# Mutating a nanobody against an acyl carrier protein

The target is an acyl carrier protein from Nonomuraea: MDELTTAVRAAWEQSLNVSVGDDADFFRLGGDSMKAITICAKVEESCQVRPRLRVLFDNPRFDAYVNAVSEIVREKRP

The starting nanobody, numbered sequentially along its chain: EVQLVESGGGVVQPGGSLRLSCAASGSTSNVQVMAWYRQAPGKQRELVALIDFRGSTFSADSVKGRFTISRVNAKDTVYLQMNSLRPEDTALYYCYMLRRGRDSYEEYWGQGTLVTVSS

The two are predicted to dock like this:
Amino acid sequence: MDELTTAVRAAWEQSLNVSVGDDADFFRLGGDSMKAITICAKVEESCQVRPRLRVLFDNPRFDAYVNAVSEIVREKRP
Amino acid sequence: EVQLVESGGGVVQPGGSLRLSCAASGSTSNVQVMAWYRQAPGKQRELVALIDFRGSTFSADSVKGRFTISRVNAKDTVYLQMNSLRPEDTALYYCYMLRRGRDSYEEYWGQGTLVTVSS
């Protein structure tokens, strides 16, 4: 989903203050629980879903996180 | 494997104060986050305050300046000090823990403690 991926990448880049590639790792880029809260808020604003904090912690690779968020969006809109 | 027990809820007048406590027991190593969430009738459960393993804290805008989360490291206990309480703070308050398990992160929730703010 180009629009979803673009929105999630923007959330990561704005929160982490670095460029984010598809294989980026949240923790290696300096992610922590505060930045995770910020990312979840930005994803809620742009994608209309509120991912739980655990989703990011269990899926710290950018492409894995996008896939997890995509599944949440799909479940909300059958 | 982890049990969270909340206490300190009750009925209080507007402008009053309460302190909630959450005691964690069981396998309490590798805790990443402890937090307080709340859920009012007919609303989604929302994050109120959070403290991470480094001691950094967050408070939701709706409670900022009024609620403070803190932790006693020796007892694996977190507190929520609630001051200047308003009727809108009436909710079931849940303790939350995120820890690193063997293969993945694990979430734990308490059963909740009721806070009622009314005259």

All structures and outcomes here are computed rather than measured, so real binding may differ.

1. Q32R+F53S is expected to hurt binding relative to the starting nanobody, which remains the working design. Neither Gln32 in the binder's CDR1 loop nor Phe53 in CDR2 touches the target consistently. The variant cannot be placed reliably, so contacts do not explain the loss.

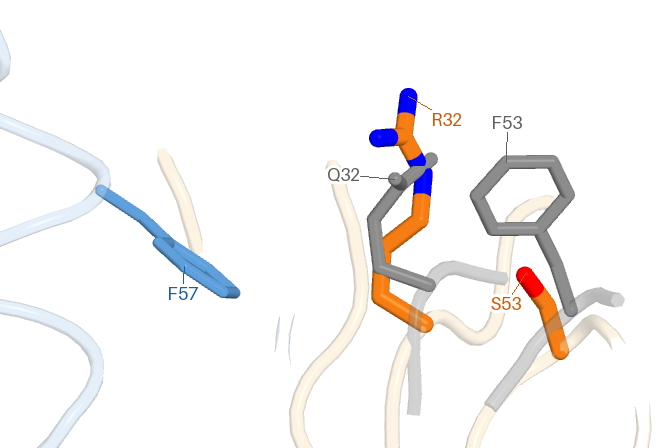
Q32R+F53S near target Phe57, with old side chains gray, new ones orange and target residues blue. Throughout, dashed lines are the polar contacts of just the one model drawn; only those that persist from model to model count as bonds in the text.

2. With S56W+E107D, computed binding goes down sharply. The binder's Ser56 (CDR2) only grazes target Met34, while its Glu107 (CDR3) lies against target Arg52 and Arg54, forming a salt bridge with the former. Tryptophan adds bulk and aspartate shortens the acid, but the variant's pose is uncertain and this step cannot separate the two effects.

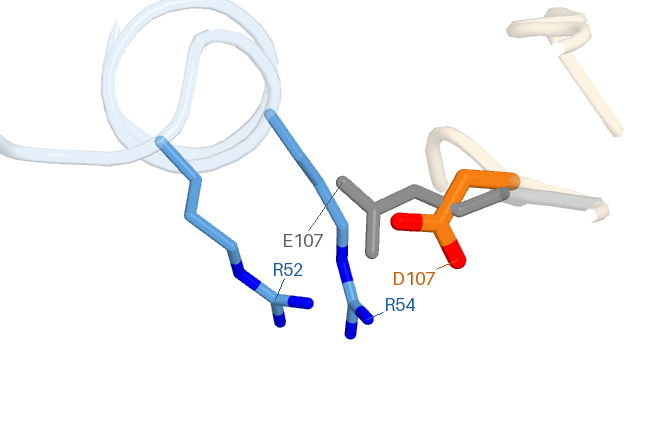
E107D laid onto the earlier pose, beside target Arg52 and Arg54.

3. V33Y is predicted to destabilize the complex greatly. Val33 in CDR1 brushes target Ser33 and Leu53, and no dependable contacts emerge for its replacement. Tyrosine brings both a ring and a hydroxyl, and the hydroxyl may be costly to bury without a hydrogen-bond partner.

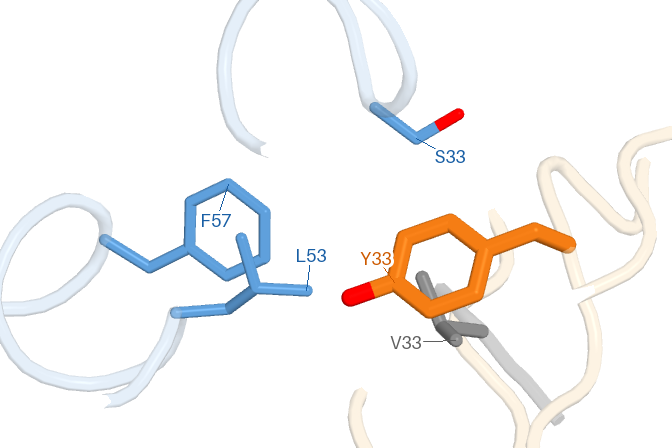
V33Y with target Ser33, Leu53 and Phe57.

4. Y105Q makes the modelled interaction much weaker. Tyr105 in CDR3 rests against target Arg54, Phe57 and Asp58, with a backbone hydrogen bond to the last. The variant has no convincing pose, perhaps because a flexible, polar glutamine cannot replace the broad face of the ring.

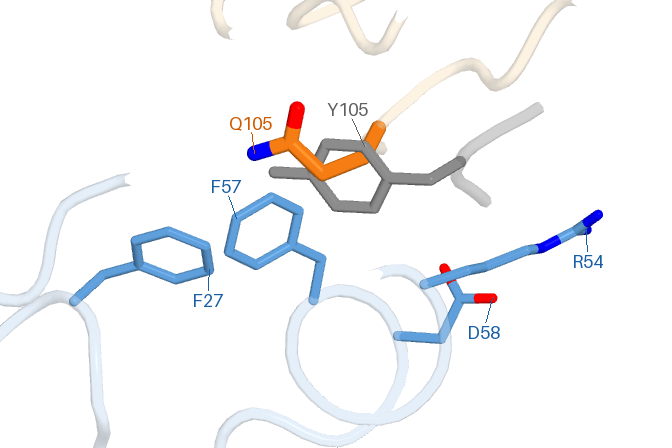
Y105Q among target Phe27, Arg54, Phe57 and Asp58.

5. L50G is computed to be highly unfavorable. Leu50 in CDR2 makes a hydrophobic contact with target Ile37. Glycine removes the side chain and loosens the backbone, probably leaving a gap, although the new complex is too uncertain to show one.

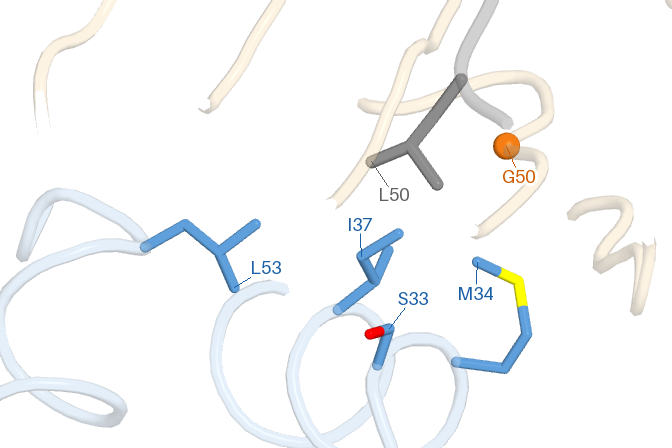
L50G with target Ser33, Met34, Ile37 and Leu53.

6. D52E+Y105Q is expected to hurt binding badly. Asp52 in CDR2 hydrogen-bonds to target Ser33, and glutamate pushes that acid one carbon farther out. No clear pose results. Since losing the binder's Tyr105 ring is very damaging alone, this says little about D52E.

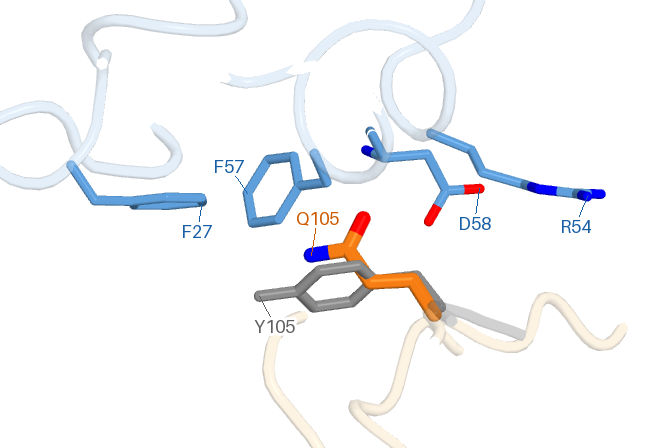
Y105Q overlaid on the earlier pose, near target Arg54, Phe57 and Asp58.

7. After S56T, computed binding goes down. Binder Ser56 sits at the fringe of target Met34, and threonine adds a methyl group close to the backbone. That branch might disturb the loop, but one faint contact and an unresolved variant offer no firm explanation.

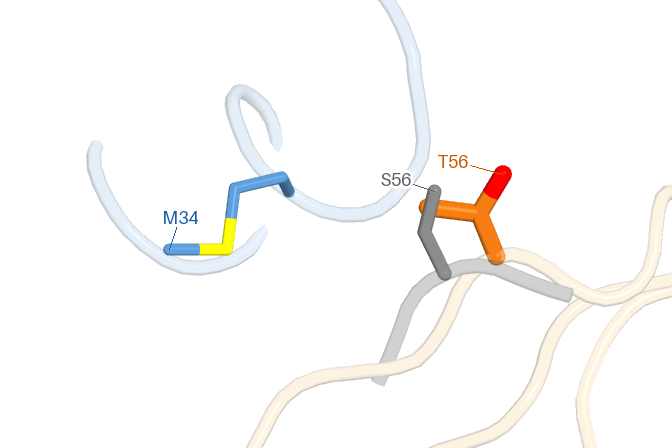
S56T beside target Met34.

8. L50I+Y105T is predicted to be strongly destabilizing. Isoleucine reshapes the binder side chain that meets target Ile37, while threonine removes the ring lying against target Arg54, Phe57 and Asp58. The new contacts cannot be read with confidence. The result fits a need for that ring, though L50I may contribute.

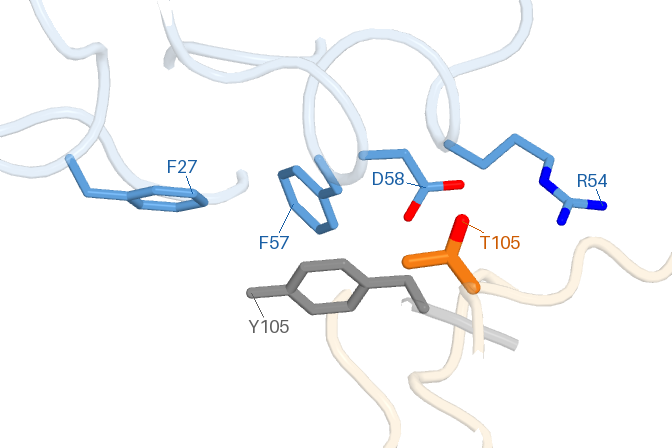
Y105T with target Phe27, Arg54, Phe57 and Asp58.

9. With F58V+E107H, the modelled interaction gets weaker. Phe58 in CDR2 covers target Met34 and Ile37, and valine offers less hydrophobic surface. Histidine lacks the negative charge that pairs binder Glu107 with target Arg52. Either change could explain why the variant finds no settled position.

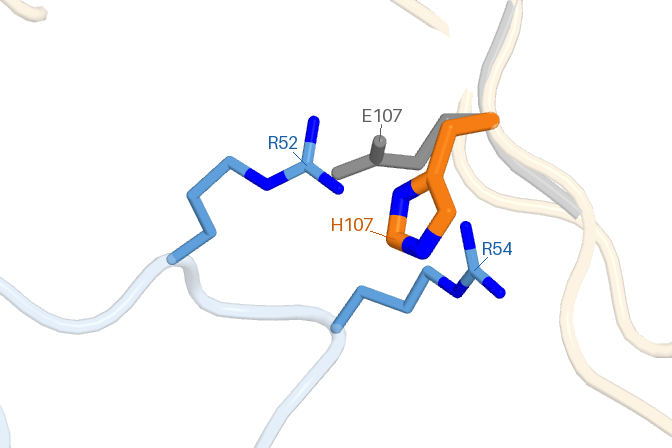
E107H placed on the earlier pose, next to target Arg52 and Arg54.

10. F58D+E107Q is computed to be very unfavorable. In the old arrangement, aspartate would put a charge against the target's nonpolar Met34 and Ile37, and glutamine would give up the salt bridge to target Arg52. Both are plausible costs, but neither is isolated and the variant's placement is unreliable.

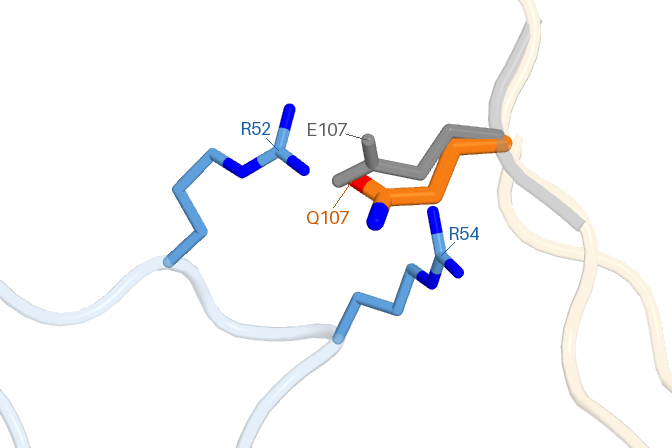
E107Q superimposed on the earlier pose, with target Arg52 and Arg54.

11. L50F+D52R sends computed binding down steeply. Phenylalanine needs more room than leucine beside target Ile37, and a long, positive arginine replaces the short acid that bonds to target Ser33. Crowding is a reasonable guess, with no trustworthy pose to confirm it.

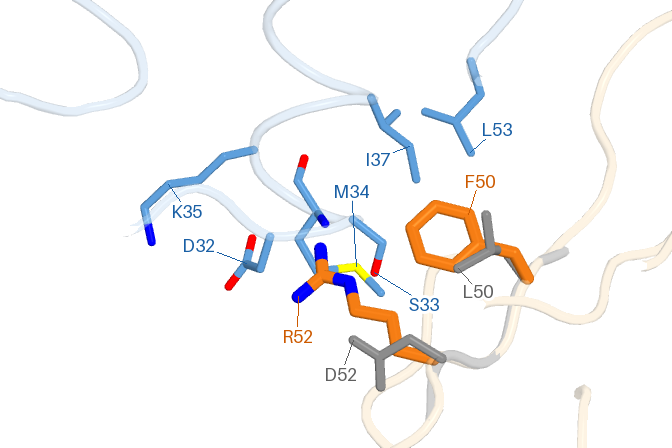
L50F+D52R laid onto the earlier pose, near target Asp32, Ser33, Met34 and Ile37.

12. D52E+L98R is expected to hurt considerably. Leu98 in CDR3 nestles against target Arg54 and Phe57, so an arginine there could be repelled by like charge. The binder's lengthened acid could also fit target Ser33 less well. The prediction leaves both new side chains without definite partners.

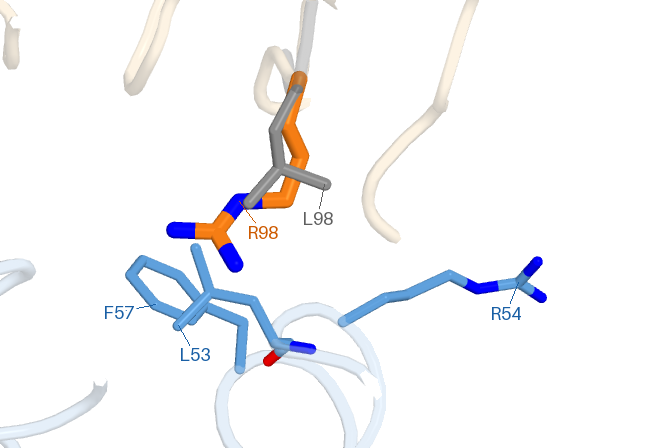
L98R on the earlier pose, facing target Leu53, Arg54 and Phe57.

13. E107D is predicted to stabilize the complex and enters the working design. Binder Glu107 touches target Arg52 and Arg54 but forms a salt bridge only with Arg52, whereas Asp107 pairs with both. The shorter side chain apparently positions the same charge better. This also points to S56W as the likely problem in step 2.

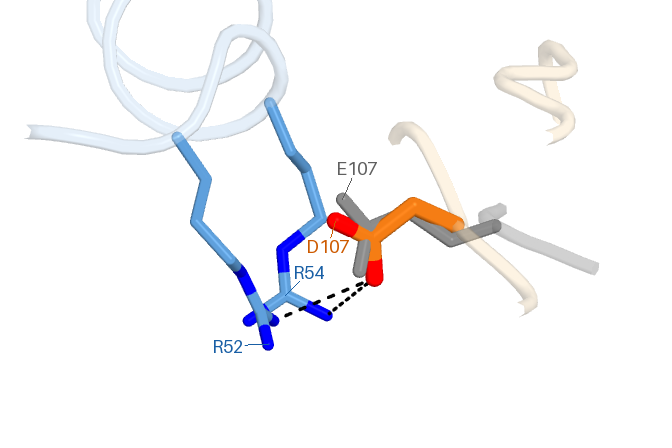
E107D with target Arg52 and Arg54.

14. With Q32E+T57I added, computed binding goes up, and both mutations are kept. Binder Glu32 now lies against target Phe57, where Gln32 had no lasting contact. In CDR2, Ile57 only skims target Met34, as threonine did, but the neighboring Ser56 now packs against that methionine. The loop may have settled closer, though neither mutation can be credited alone.

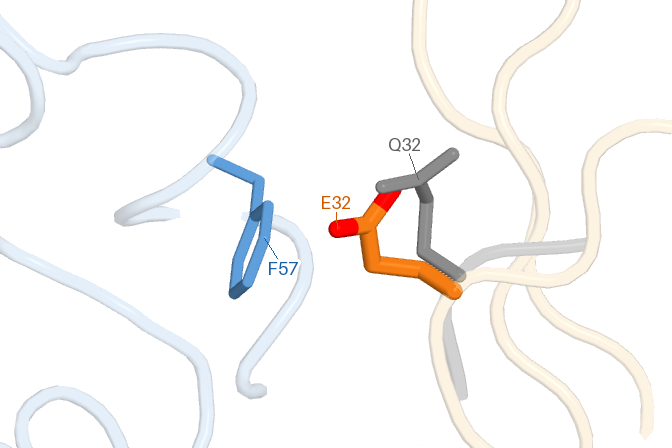
Q32E beside target Phe57.

15. V33F makes the modelled interaction stronger and joins the working design. Where valine hardly reached target Ser33 and Leu53, binder Phe33 presses against target Leu53 and Phe57. This hydrophobic packing seems to outweigh the loss of the hydrogen bond between binder Asp52 and target Ser33. The contrast with step 3 suggests that tyrosine's hydroxyl is unwelcome, although tyrosine was tested before the other retained mutations were present.

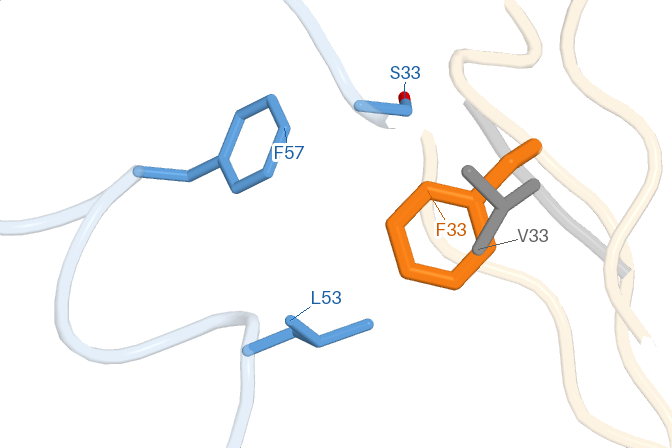
V33F with target Ser33, Leu53 and Phe57.

16. D107L is computed to be strongly unfavorable, so the working design keeps Asp107. That aspartate forms salt bridges with target Arg52 and Arg54, while the leucine variant has no well-defined pose. Leucine is similarly branched but nonpolar, which suggests that charge matters here.

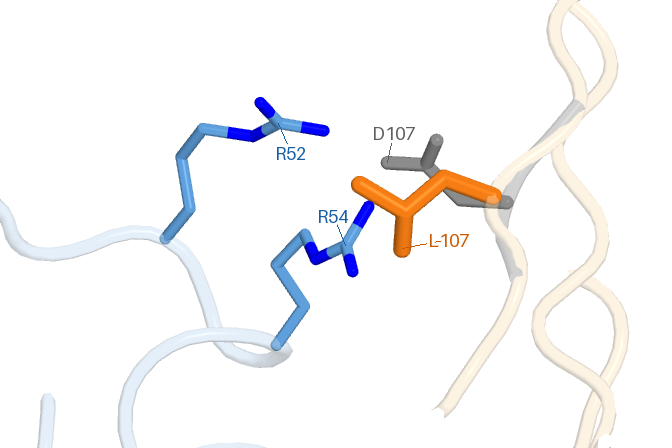
D107L overlaid on the earlier pose, beside target Arg52 and Arg54.

The best design carries Q32E+V33F+T57I+E107D and is predicted to bind far better than the start: EVQLVESGGGVVQPGGSLRLSCAASGSTSNVEFMAWYRQAPGKQRELVALIDFRGSIFSADSVKGRFTISRVNAKDTVYLQMNSLRPEDTALYYCYMLRRGRDSYEDYWGQGTLVTVSS

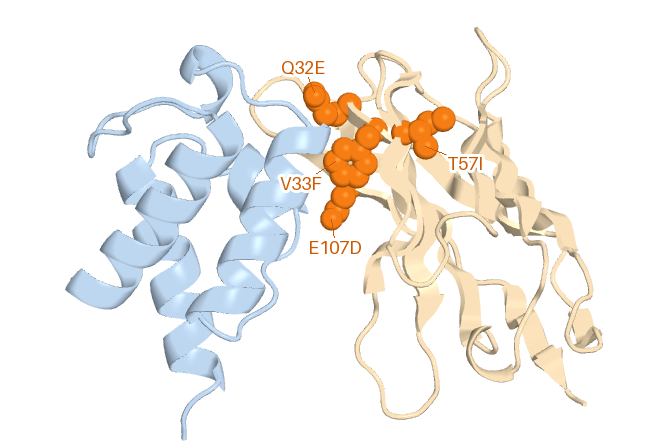
The whole final complex, with the target pale blue, the binder pale orange and side chains that differ from the start as orange spheres.

The final interface is modelled with confidence, and the predictions favor hydrophobic cover over two target patches. At target Met34 and Ile37, the binder's Leu47, Leu50 and Phe58 meet the isoleucine, while its Phe58 and Ser56 meet the methionine. At target Leu53 and Phe57, binder Phe33 touches both, and its Glu32, Leu98 and Tyr105 also gather around the phenylalanine.

Beside this packing, the predictions favor a short acid at binder position 107, paired with target Arg52 and Arg54. Backbone hydrogen bonds link binder Tyr105 to target Arg54 and framework Arg45 to target Arg50, and binder Asp52 still rests against target Ser33.

Single mutations in the binder argue against glycine at 50, tyrosine at 33, threonine at 56, glutamine at 105 and leucine at 107. Paired mutations suggest, less firmly, keeping position 56 small and avoiding an acid at 58 or arginine at 52 or 98.